Researcher: The target is a bacterial DUF4248 domain-containing protein, with this sequence: MPDEDFKIRSYGFQELAQLYLPHIQPRSASIRLRAWIDRSPELSQKLENLGLLKGCRILTPEMVREIVKVVGKP

The starting antibody Fv is: VH: EVQLVESGAEVKKPGASVKVSCKASGYIFADDFIHWVRQAPGQRLEWMGWIFVHNGNTKYSQKFQDRVTITRDTSASTAYMELSSLRSEDTAIYYCARHSWGYSPSSPSDDDKLEFYWGQGTLVTVSS VL: QSALTQPASVSGSPGQSITISCTGTSSDVRYLNYVSWFQQHPGKAPKLMLYDVSKRPSGVSSRFSGSKSGNTASLTISGLQAEDEADYYCSSFDLFSPMVFGGGTKLTVL

Here is the predicted structure of the unmutated complex.
């Protein structure tokens, strides 16, 4: 594995979720990450403005950056 | 099952620091957020900050950001709150609280459940 | 959202229903979609009574219900009992902004 550094890039939604929540099933991790976003109105609005729509599976680098600004690196 | 056990009461002099511990059990410590909230005698609840245990990331109340440090030790399943430059008005009960979206190893489909569990509180008294 | 306003006190008689309000001072009503309510008896840690406006955790009596209209969330306690006498706090949730508590409401059961 790379030497601990997380990189800002495009991620699959499930891919990023698993980095934050490595102890649970990938689908459950995705549901959790979505819940974090949905229950965080400021972040939700920022991601919607960046083009994140319901059902999107891909997070752009800019979307990932916004998530990381709040929750920190995985 | 889920328990948060805080360290014992402390008596401090003005200008000192205090470090309160919050030991968690009954769940996967790394998957959750821990809040620190205080309550001075007869006063309302006052949020101090949180830590995301997975990565150690913190957010602090603007009021406390210059004096509070929240950390964790994942191997000990313990979060810590340290408040420096204590004043008499810092006399309060300090609570830790687990804030989680309902992951359970035995019931992973319970994803919508929000969990908020409080420690028993730690009385910190600051007096000359 | 920077503040949540609650009445300082409310009172009711056993068996009655009472309502405690929690009003945001911001026009962003989305924060109130995630309001929680905590009960605190003297000398004890707070207890979560409701989250996401109206959802009850396991073990919380169905006498406790919640609602929201505009920028005001409400906690309603029906069938008031002596043990309901406590302080009640609303709280808005946002992982990315500070958690905000209302000033608290002392409920007296007469």
């Amino acid at each position: 594995m790379p030497d601990e550094d997380f990189k800002i890039r495009s991620y699959g939604f499930q891919e990023l979720a698993q980095l934050y929540l490595p102890h649970i099933q990938p689908r459950s991790a995705s549901i959790r990450l979505r819940a974090w976003i949905d229950r965080s109105p400021e972040l939700s609005q920022k991601l919607e403005n960046l083009g994140l729509l319901k059902g999107c599976r891909i997070l752009t680098p800019e979307m990932v950056r916004e998530i990381v600004k709040v929750v920190g690196k995985p | 099952e889920v328990q948060l056990v805080e360290s014992g009461a402390e008596v401090k002099k003005p200008g000192a620091s205090v470090k309160v511990s919050c030991k968690a059990s009954g769940y996967i410590f790394a998957d959750d957020f821990i809040h620190w909230v205080r309550q001075a005698p007869g006063q309302r609840l006052e949020w101090m900050g949180w830590i995301f245990v997975h990565n150690g990331n913190t957010k602090y109340s603007q009021k406390f950001q210059d004096r509070v440090t929240i950390t964790r030790d994942t191997s000990a399943s313990t979060a810590y709150m340290e408040l420096s430059s204590l004043r008499s008005e810092d006399t309060a009960i300090y609570y830790c609280a687990r804030h989680s979206w309902g992951y359970s190893p035995s019931s992973p489909s319970d994803d919508d459940k929000l969990e908020f569990y409080w420690g028993q509180g730690t009385l910190v008294t600051v007096s000359s | 959202q920077s503040a949540l306003t609650q009445p300082a006190s409310v009172s009711g008689s056993p068996g009655q229903s009472i309502t405690i309000s929690c009003t945001g001072t911001s026009s962003d009503v989305r924060y109130l979609n995630y309001v929680s309510w905590f009960q605190q008896h003297p000398g004890k840690a707070p207890k979560l009574m409701l989250y996401d406006v109206s959802k009850r955790p396991s073990g919380v009596s169905s006498r406790f219900s919640g609602s929201k209209s505009g920028n005001t969330a409400s906690l309603t306690i029906s069938g008031l009992q002596a043990e309901d006498e406590a302080d009640y706090y609303c709280s808005s949730f946002d992982l990315f902004s500070p958690m905000v508590f209302g000033g608290g409401t002392k409920l007296t059961v007469l």

Modeller: Every structure and binding outcome here comes from computation rather than experiment.

Researcher: Numbering each chain sequentially, with H: for heavy, L: for light and no prefix for the target, what is the verdict on H:F52Y?

Modeller: Detrimental, by prediction. H:Phe52, in CDR-H2, rests against Tyr20, Trp36 and Val71. The tyrosine mutant has no reliable pose, so its contacts are unknown, but the added hydroxyl may be hard to accommodate in such hydrophobic surroundings. The starting design remains the template, the best so far.

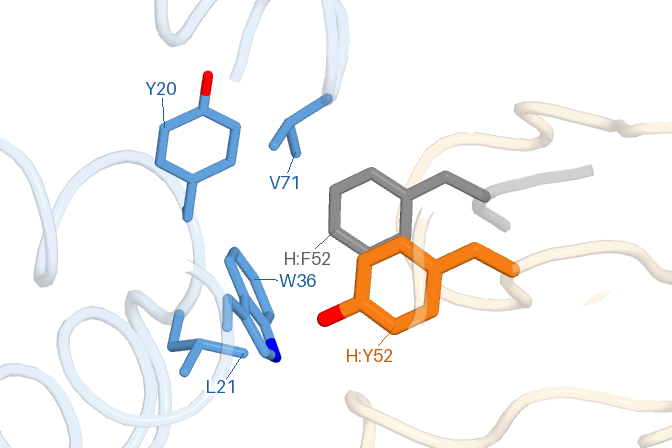
H:F52Y beside Tyr20, Leu21, Trp36 and Val71, with the old side chain gray, the new one orange and target residues blue. Only one of the repeated predictions is pictured each time, with dashes for its possible hydrogen bonds; the discussion ignores those that don't recur across predictions.

Researcher: Which way do L:R30G and L:F96G together shift affinity?

Modeller: Sharply downward, in the prediction. In CDR-L1, L:Arg30 lies against Pro41 and hydrogen-bonds to its backbone and to Gln45. In CDR-L3, L:Phe96 contacts Leu43 and Val70. The glycines remove both side chains, and the mutant cannot be placed with confidence. This pair cannot tell us which loss matters, and the template stays.

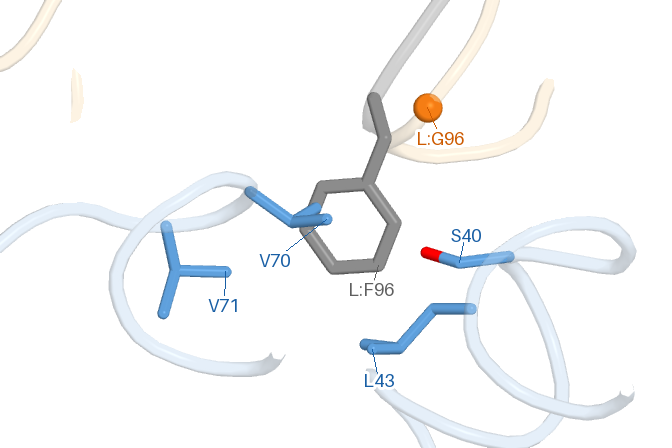
L:F96G with target residues Ser40, Leu43, Val70 and Val71.

Researcher: Does H:D31T give better affinity than the template has?

Modeller: Yes, better predicted affinity. This CDR-H1 position touches Leu21 both before and after, while H:Trp101 gains a contact with Ala35. Threonine drops the negative charge and offers a methyl group, which plausibly suits a leucine neighbour better. The edit joins the template.

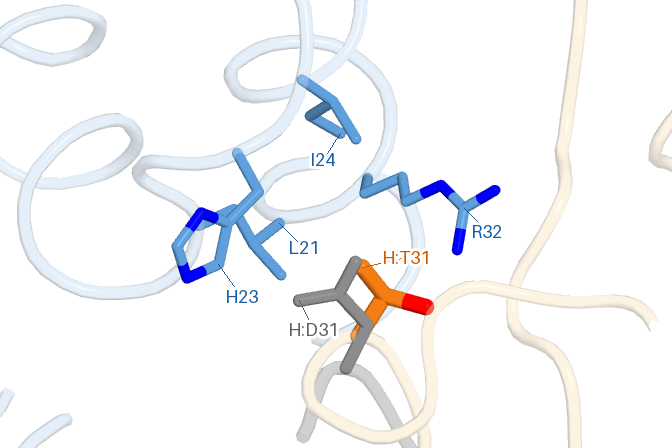
H:D31T with target residues Leu21, His23, Ile24 and Arg32.

Researcher: What is the verdict on H:I28Q, in the same loop?

Modeller: Predicted to be detrimental. H:Ile28 sits against His23, which the glutamine only grazes. The pose shifts, and L:Leu95 gains packing and a backbone hydrogen bond with Arg39. However, H:Asp32 loses its salt bridge to Arg32, H:Phe33 leaves Trp36, and H:Phe52 leaves Tyr20. A branched, nonpolar side chain may steady this edge better than a flexible amide, so isoleucine stays.

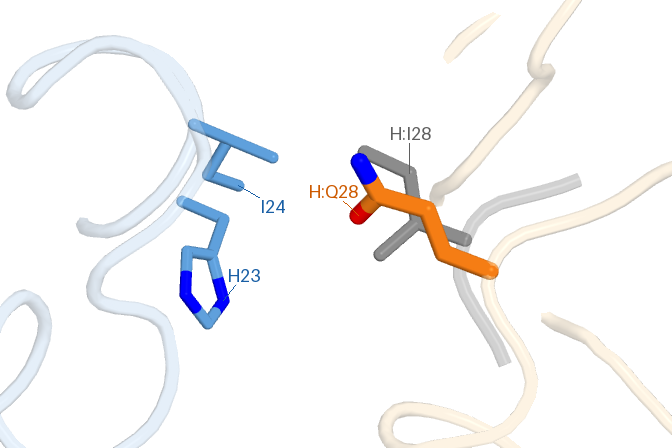
H:I28Q with target residues His23 and Ile24.

Researcher: In which direction does H:D112Y move affinity?

Modeller: Downward; predicted affinity drops. H:Asp112, in CDR-H3, has no lasting contact with the target. Tyrosine reaches Ile31, but L:Tyr31 loses its contact with Pro41. That exchange does not clearly explain the decline, though it shows that a new hydrophobic contact need not improve a design. The template is unchanged.

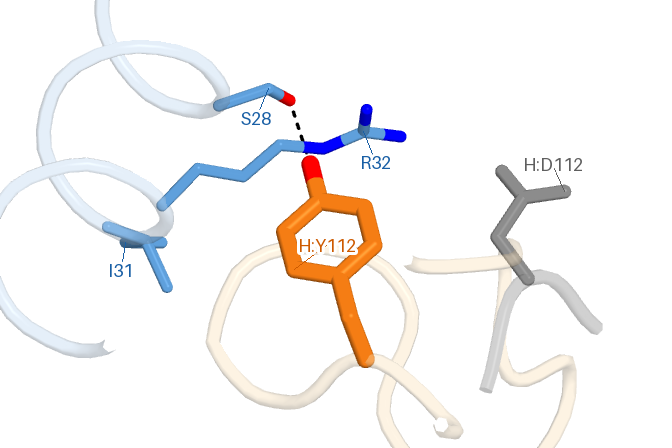
H:D112Y with target residues Ser28, Ile31 and Arg32, the old binder laid onto the new pose.

Researcher: Does combining H:F52L with L:L95I improve on the template's affinity?

Modeller: No, the modelled affinity is far poorer. Leucine at H:52 keeps Trp36 but gives up Tyr20 and Val71. Nearby, H:His54 loses Pro74, and H:Asn57 loses its backbone hydrogen bond to Val70 and its packing with Val71. In CDR-L3, L:Leu95 touches Trp36 and hydrogen-bonds through its backbone to Ser40, whereas isoleucine makes only a backbone bond with Arg39. Both edits reduce hydrophobic coverage and either could be responsible. Neither is kept.

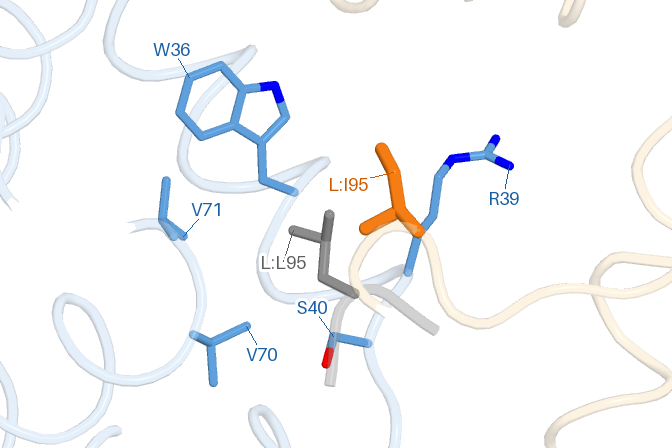
L:L95I with target residues Trp36, Arg39, Ser40, Val70 and Val71.

Researcher: What is the verdict on L:F93Y with L:D94P, both in CDR-L3?

Modeller: Beneficial, according to the prediction. L:Phe93 just brushes Arg39, and its tyrosine replacement makes no consistent contact. L:Asp94 touches Ser40 and Pro41, while proline keeps only Pro41. The pose moves, giving L:Leu95 packing and a backbone hydrogen bond with Arg39, although H:Ile28 loses His23, H:Asp32 loses Arg32, and H:Phe33 loses Trp36.

Proline may stiffen the loop, and it removes a negative charge that lies near Glu42 in the starting design. This mutant cannot separate the two edits, however. Both enter the template.

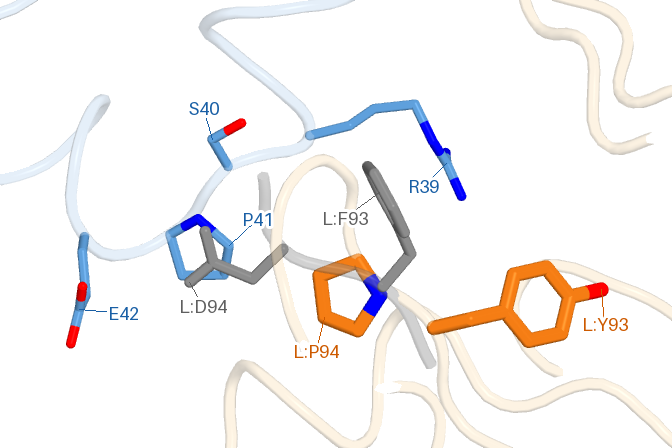
L:D94P and L:F93Y with target residues Arg39, Ser40, Pro41 and Glu42.

Researcher: Which way does L:P94T shift affinity?

Modeller: Downward; affinity is expected to fall. Threonine touches Pro41 just as proline does, so the contacts offer no explanation. Since both are uncharged, the difference may lie in how proline's ring restrains the backbone. Proline stays.

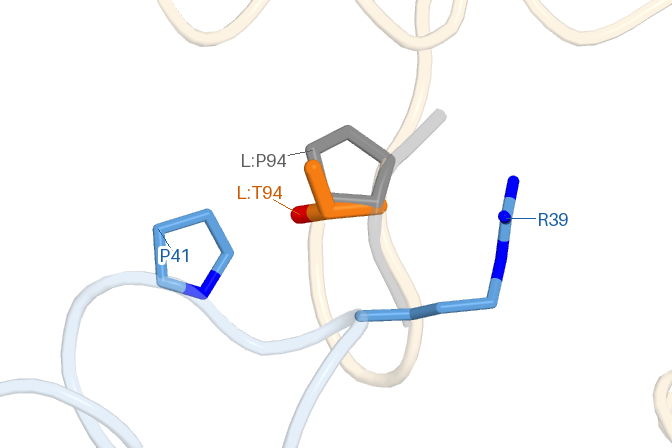
L:P94T with target residues Arg39 and Pro41.

Researcher: Does L:P94K give better affinity than the template?

Modeller: No, poorer computed affinity. Lysine keeps the Pro41 contact and adds a salt bridge to Glu42. H:Thr31 also picks up Leu21 and H:His54 bonds to the Tyr20 backbone, while L:Tyr31 loses Pro41. As with threonine, I infer that loop shape matters here, apparently more than a complementary charge. The template keeps proline.

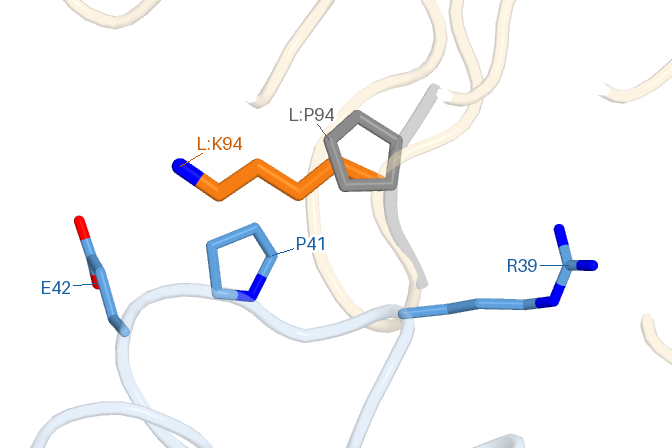
L:P94K with target residues Arg39, Pro41 and Glu42.

Researcher: And the verdict on L:Y31F?

Modeller: Neutral, as predicted affinity hardly changes. L:Tyr31, in CDR-L1, leans on Pro41, whereas phenylalanine has no stable contact with the target. Neither the hydroxyl nor that contact appears to contribute much. With nothing gained, the template stands.

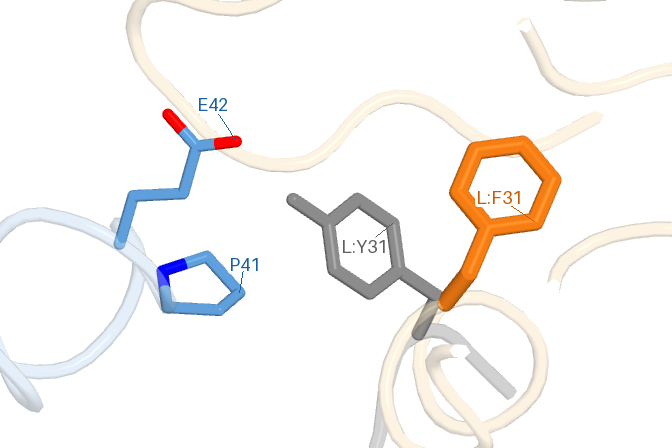
L:Y31F with target residues Pro41 and Glu42.

Researcher: Where does affinity go with H:W101F and L:P94D together?

Modeller: Downward, in the model. H:Trp101, in CDR-H3, spans Ala35 and Arg39, but the smaller phenylalanine reaches only Arg39. Aspartate at L:94 still touches Pro41. As the pose shifts, L:Tyr31 and L:Tyr34 both lose Pro41, while H:Ile28 gains His23, H:Thr31 gains Leu21, and H:His54 gains Pro74. Replacing the proline is already unfavorable in two other mutants, so the decline cannot be pinned on the tryptophan edit. Neither edit carries forward.

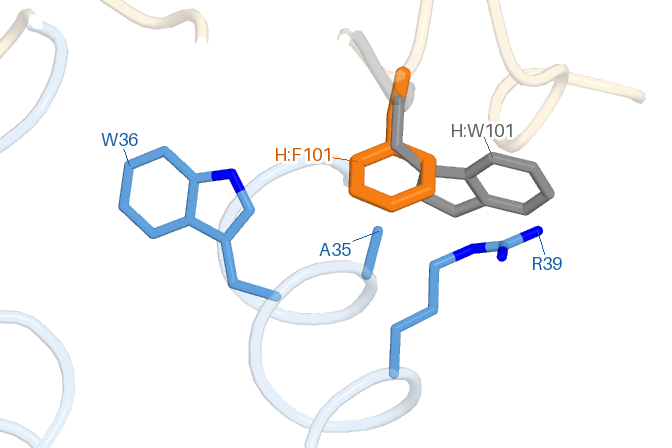
H:W101F with target residues Ala35, Trp36 and Arg39.

Researcher: Does L:L95I on its own give better affinity than the template?

Modeller: No, predicted affinity is poorer. Isoleucine retains leucine's packing and backbone hydrogen bond with Arg39, but loses the Trp36 contact and the backbone bond to Ser40. H:Trp101 gains a backbone bond to Arg32, apparently without making up the difference. Isoleucine branches closer to the main chain, which probably alters both its reach and the local loop shape. Leucine stays.

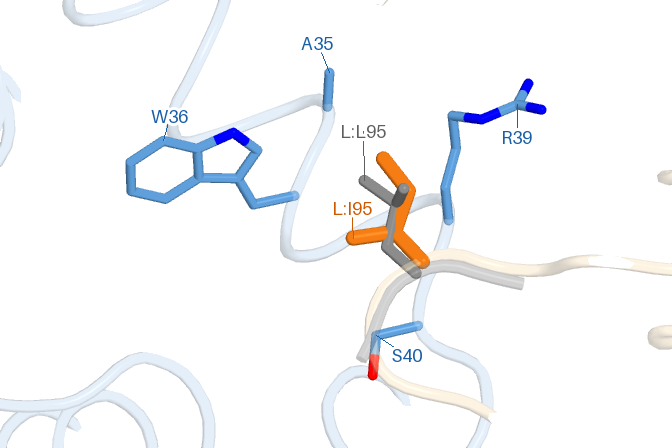
L:L95I with target residues Ala35, Trp36, Arg39 and Ser40.

Researcher: What is the verdict on H:F52S?

Modeller: Detrimental, by the computed result. In this template H:Phe52 lies against Trp36, while the small, polar serine makes no persistent contact. H:His54 also loses its packing with Tyr20, although L:Arg30 gains a salt bridge to Glu48. Taken with the tyrosine and leucine mutants, this suggests that the site prefers a wholly nonpolar aromatic ring. The template is unchanged.

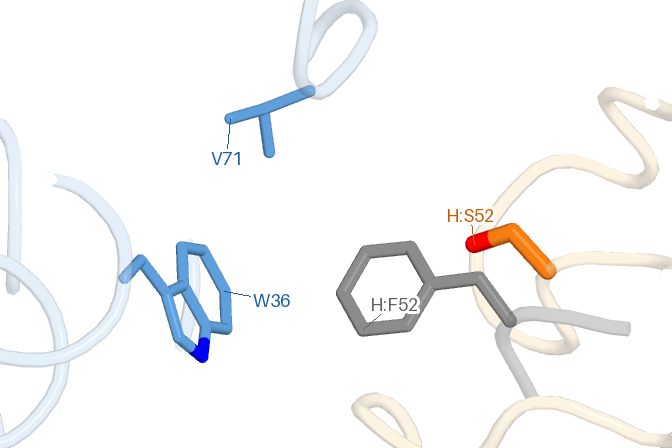
H:F52S with target residues Trp36 and Val71.

Researcher: In which direction does L:Y31V shift affinity?

Modeller: Neither direction; predicted affinity is about the same. Valine, like phenylalanine, gives up the tyrosine's contact with Pro41, so even the ring seems dispensable. That also makes this lost contact an unlikely explanation for the declines with H:D112Y and L:P94K. The template retains tyrosine.

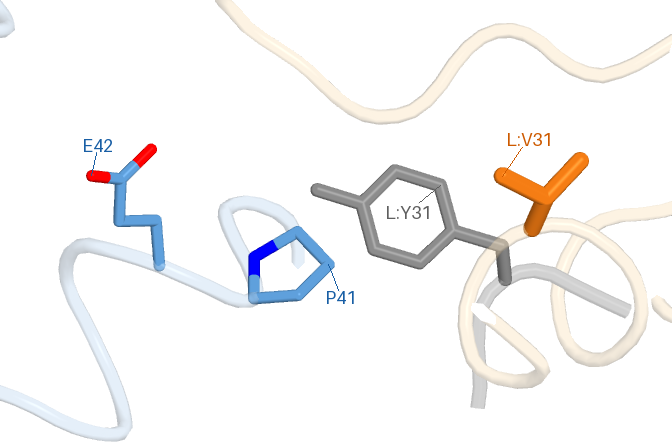
L:Y31V with target residues Pro41 and Glu42.

Researcher: Does L:F96G alone give better affinity than the template?

Modeller: Yes, better modelled affinity. L:Phe96 contacts Trp36, Val70 and Val71, whereas glycine only skims Val70. The binder resettles, and L:Leu95 loses its packing with Arg39. Meanwhile, H:Thr31 gains the Leu21 contact and a backbone hydrogen bond to Arg32, and H:Asp32 recovers its salt bridge with Arg32.

Removing the ring may give CDR-H1 the freedom to seat more closely. This casts suspicion on L:R30G in the earlier double glycine mutant, though the template differs and that edit never appears alone. L:F96G is kept.

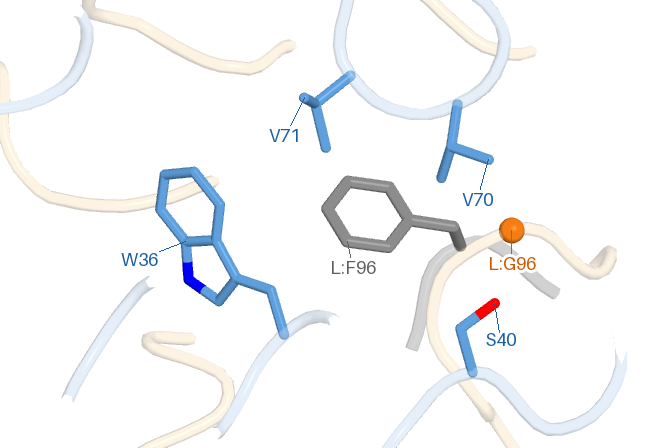
L:F96G with target residues Trp36, Ser40, Val70 and Val71.

Researcher: Which design is best overall?

Modeller: The one carrying H:D31T, L:F93Y, L:D94P and L:F96G. It is predicted to bind far better than the starting design, and its modelled interface is confident. Its sequence is: VH: EVQLVESGAEVKKPGASVKVSCKASGYIFATDFIHWVRQAPGQRLEWMGWIFVHNGNTKYSQKFQDRVTITRDTSASTAYMELSSLRSEDTAIYYCARHSWGYSPSSPSDDDKLEFYWGQGTLVTVSS VL: QSALTQPASVSGSPGQSITISCTGTSSDVRYLNYVSWFQQHPGKAPKLMLYDVSKRPSGVSSRFSGSKSGNTASLTISGLQAEDEADYYCSSYPLGSPMVFGGGTKLTVL

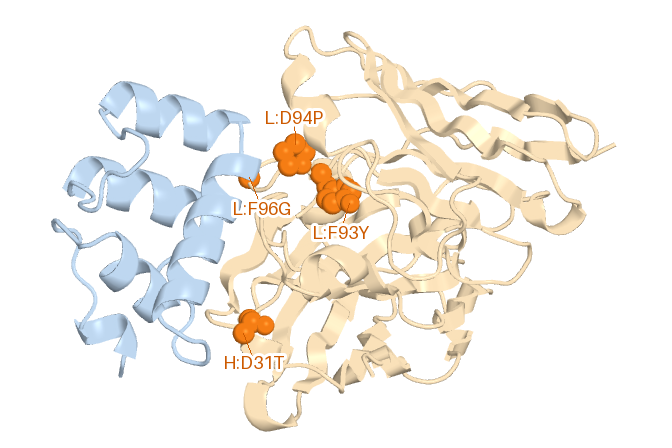
The whole final complex, with the target pale blue, the binder pale orange and side chains that differ from the start as orange spheres.

Researcher: What does this target want from a binder?

Modeller: The predictions favor nonpolar cover around Trp36, with phenylalanine at H:52, which also meets Tyr20, and leucine at L:95, which also meets Val71 and bonds through its backbone to Arg39 and Ser40. They favor proline at L:94 against Pro41 and, in that setting, glycine at L:96. In CDR-H1, they favor isoleucine at H:28 against His23 and uncharged threonine at H:31 beside Leu21.

The final model also has H:His54, H:Asn55 and H:Asn57 hydrogen-bonding to the target backbone, H:Asp32 pairing with Arg32, and H:Glu115 and L:Asp52 pairing with Arg39, though no edit probes these. H:Trp101 and L:Arg30 are prudent to keep, on the evidence of double mutants only, while L:31 tolerates phenylalanine or valine.

The predictions argue against a hydroxyl or a smaller side chain at H:52, glutamine at H:28, isoleucine at L:95, tyrosine at H:112, and trading the L:94 proline away, even for a salt bridge.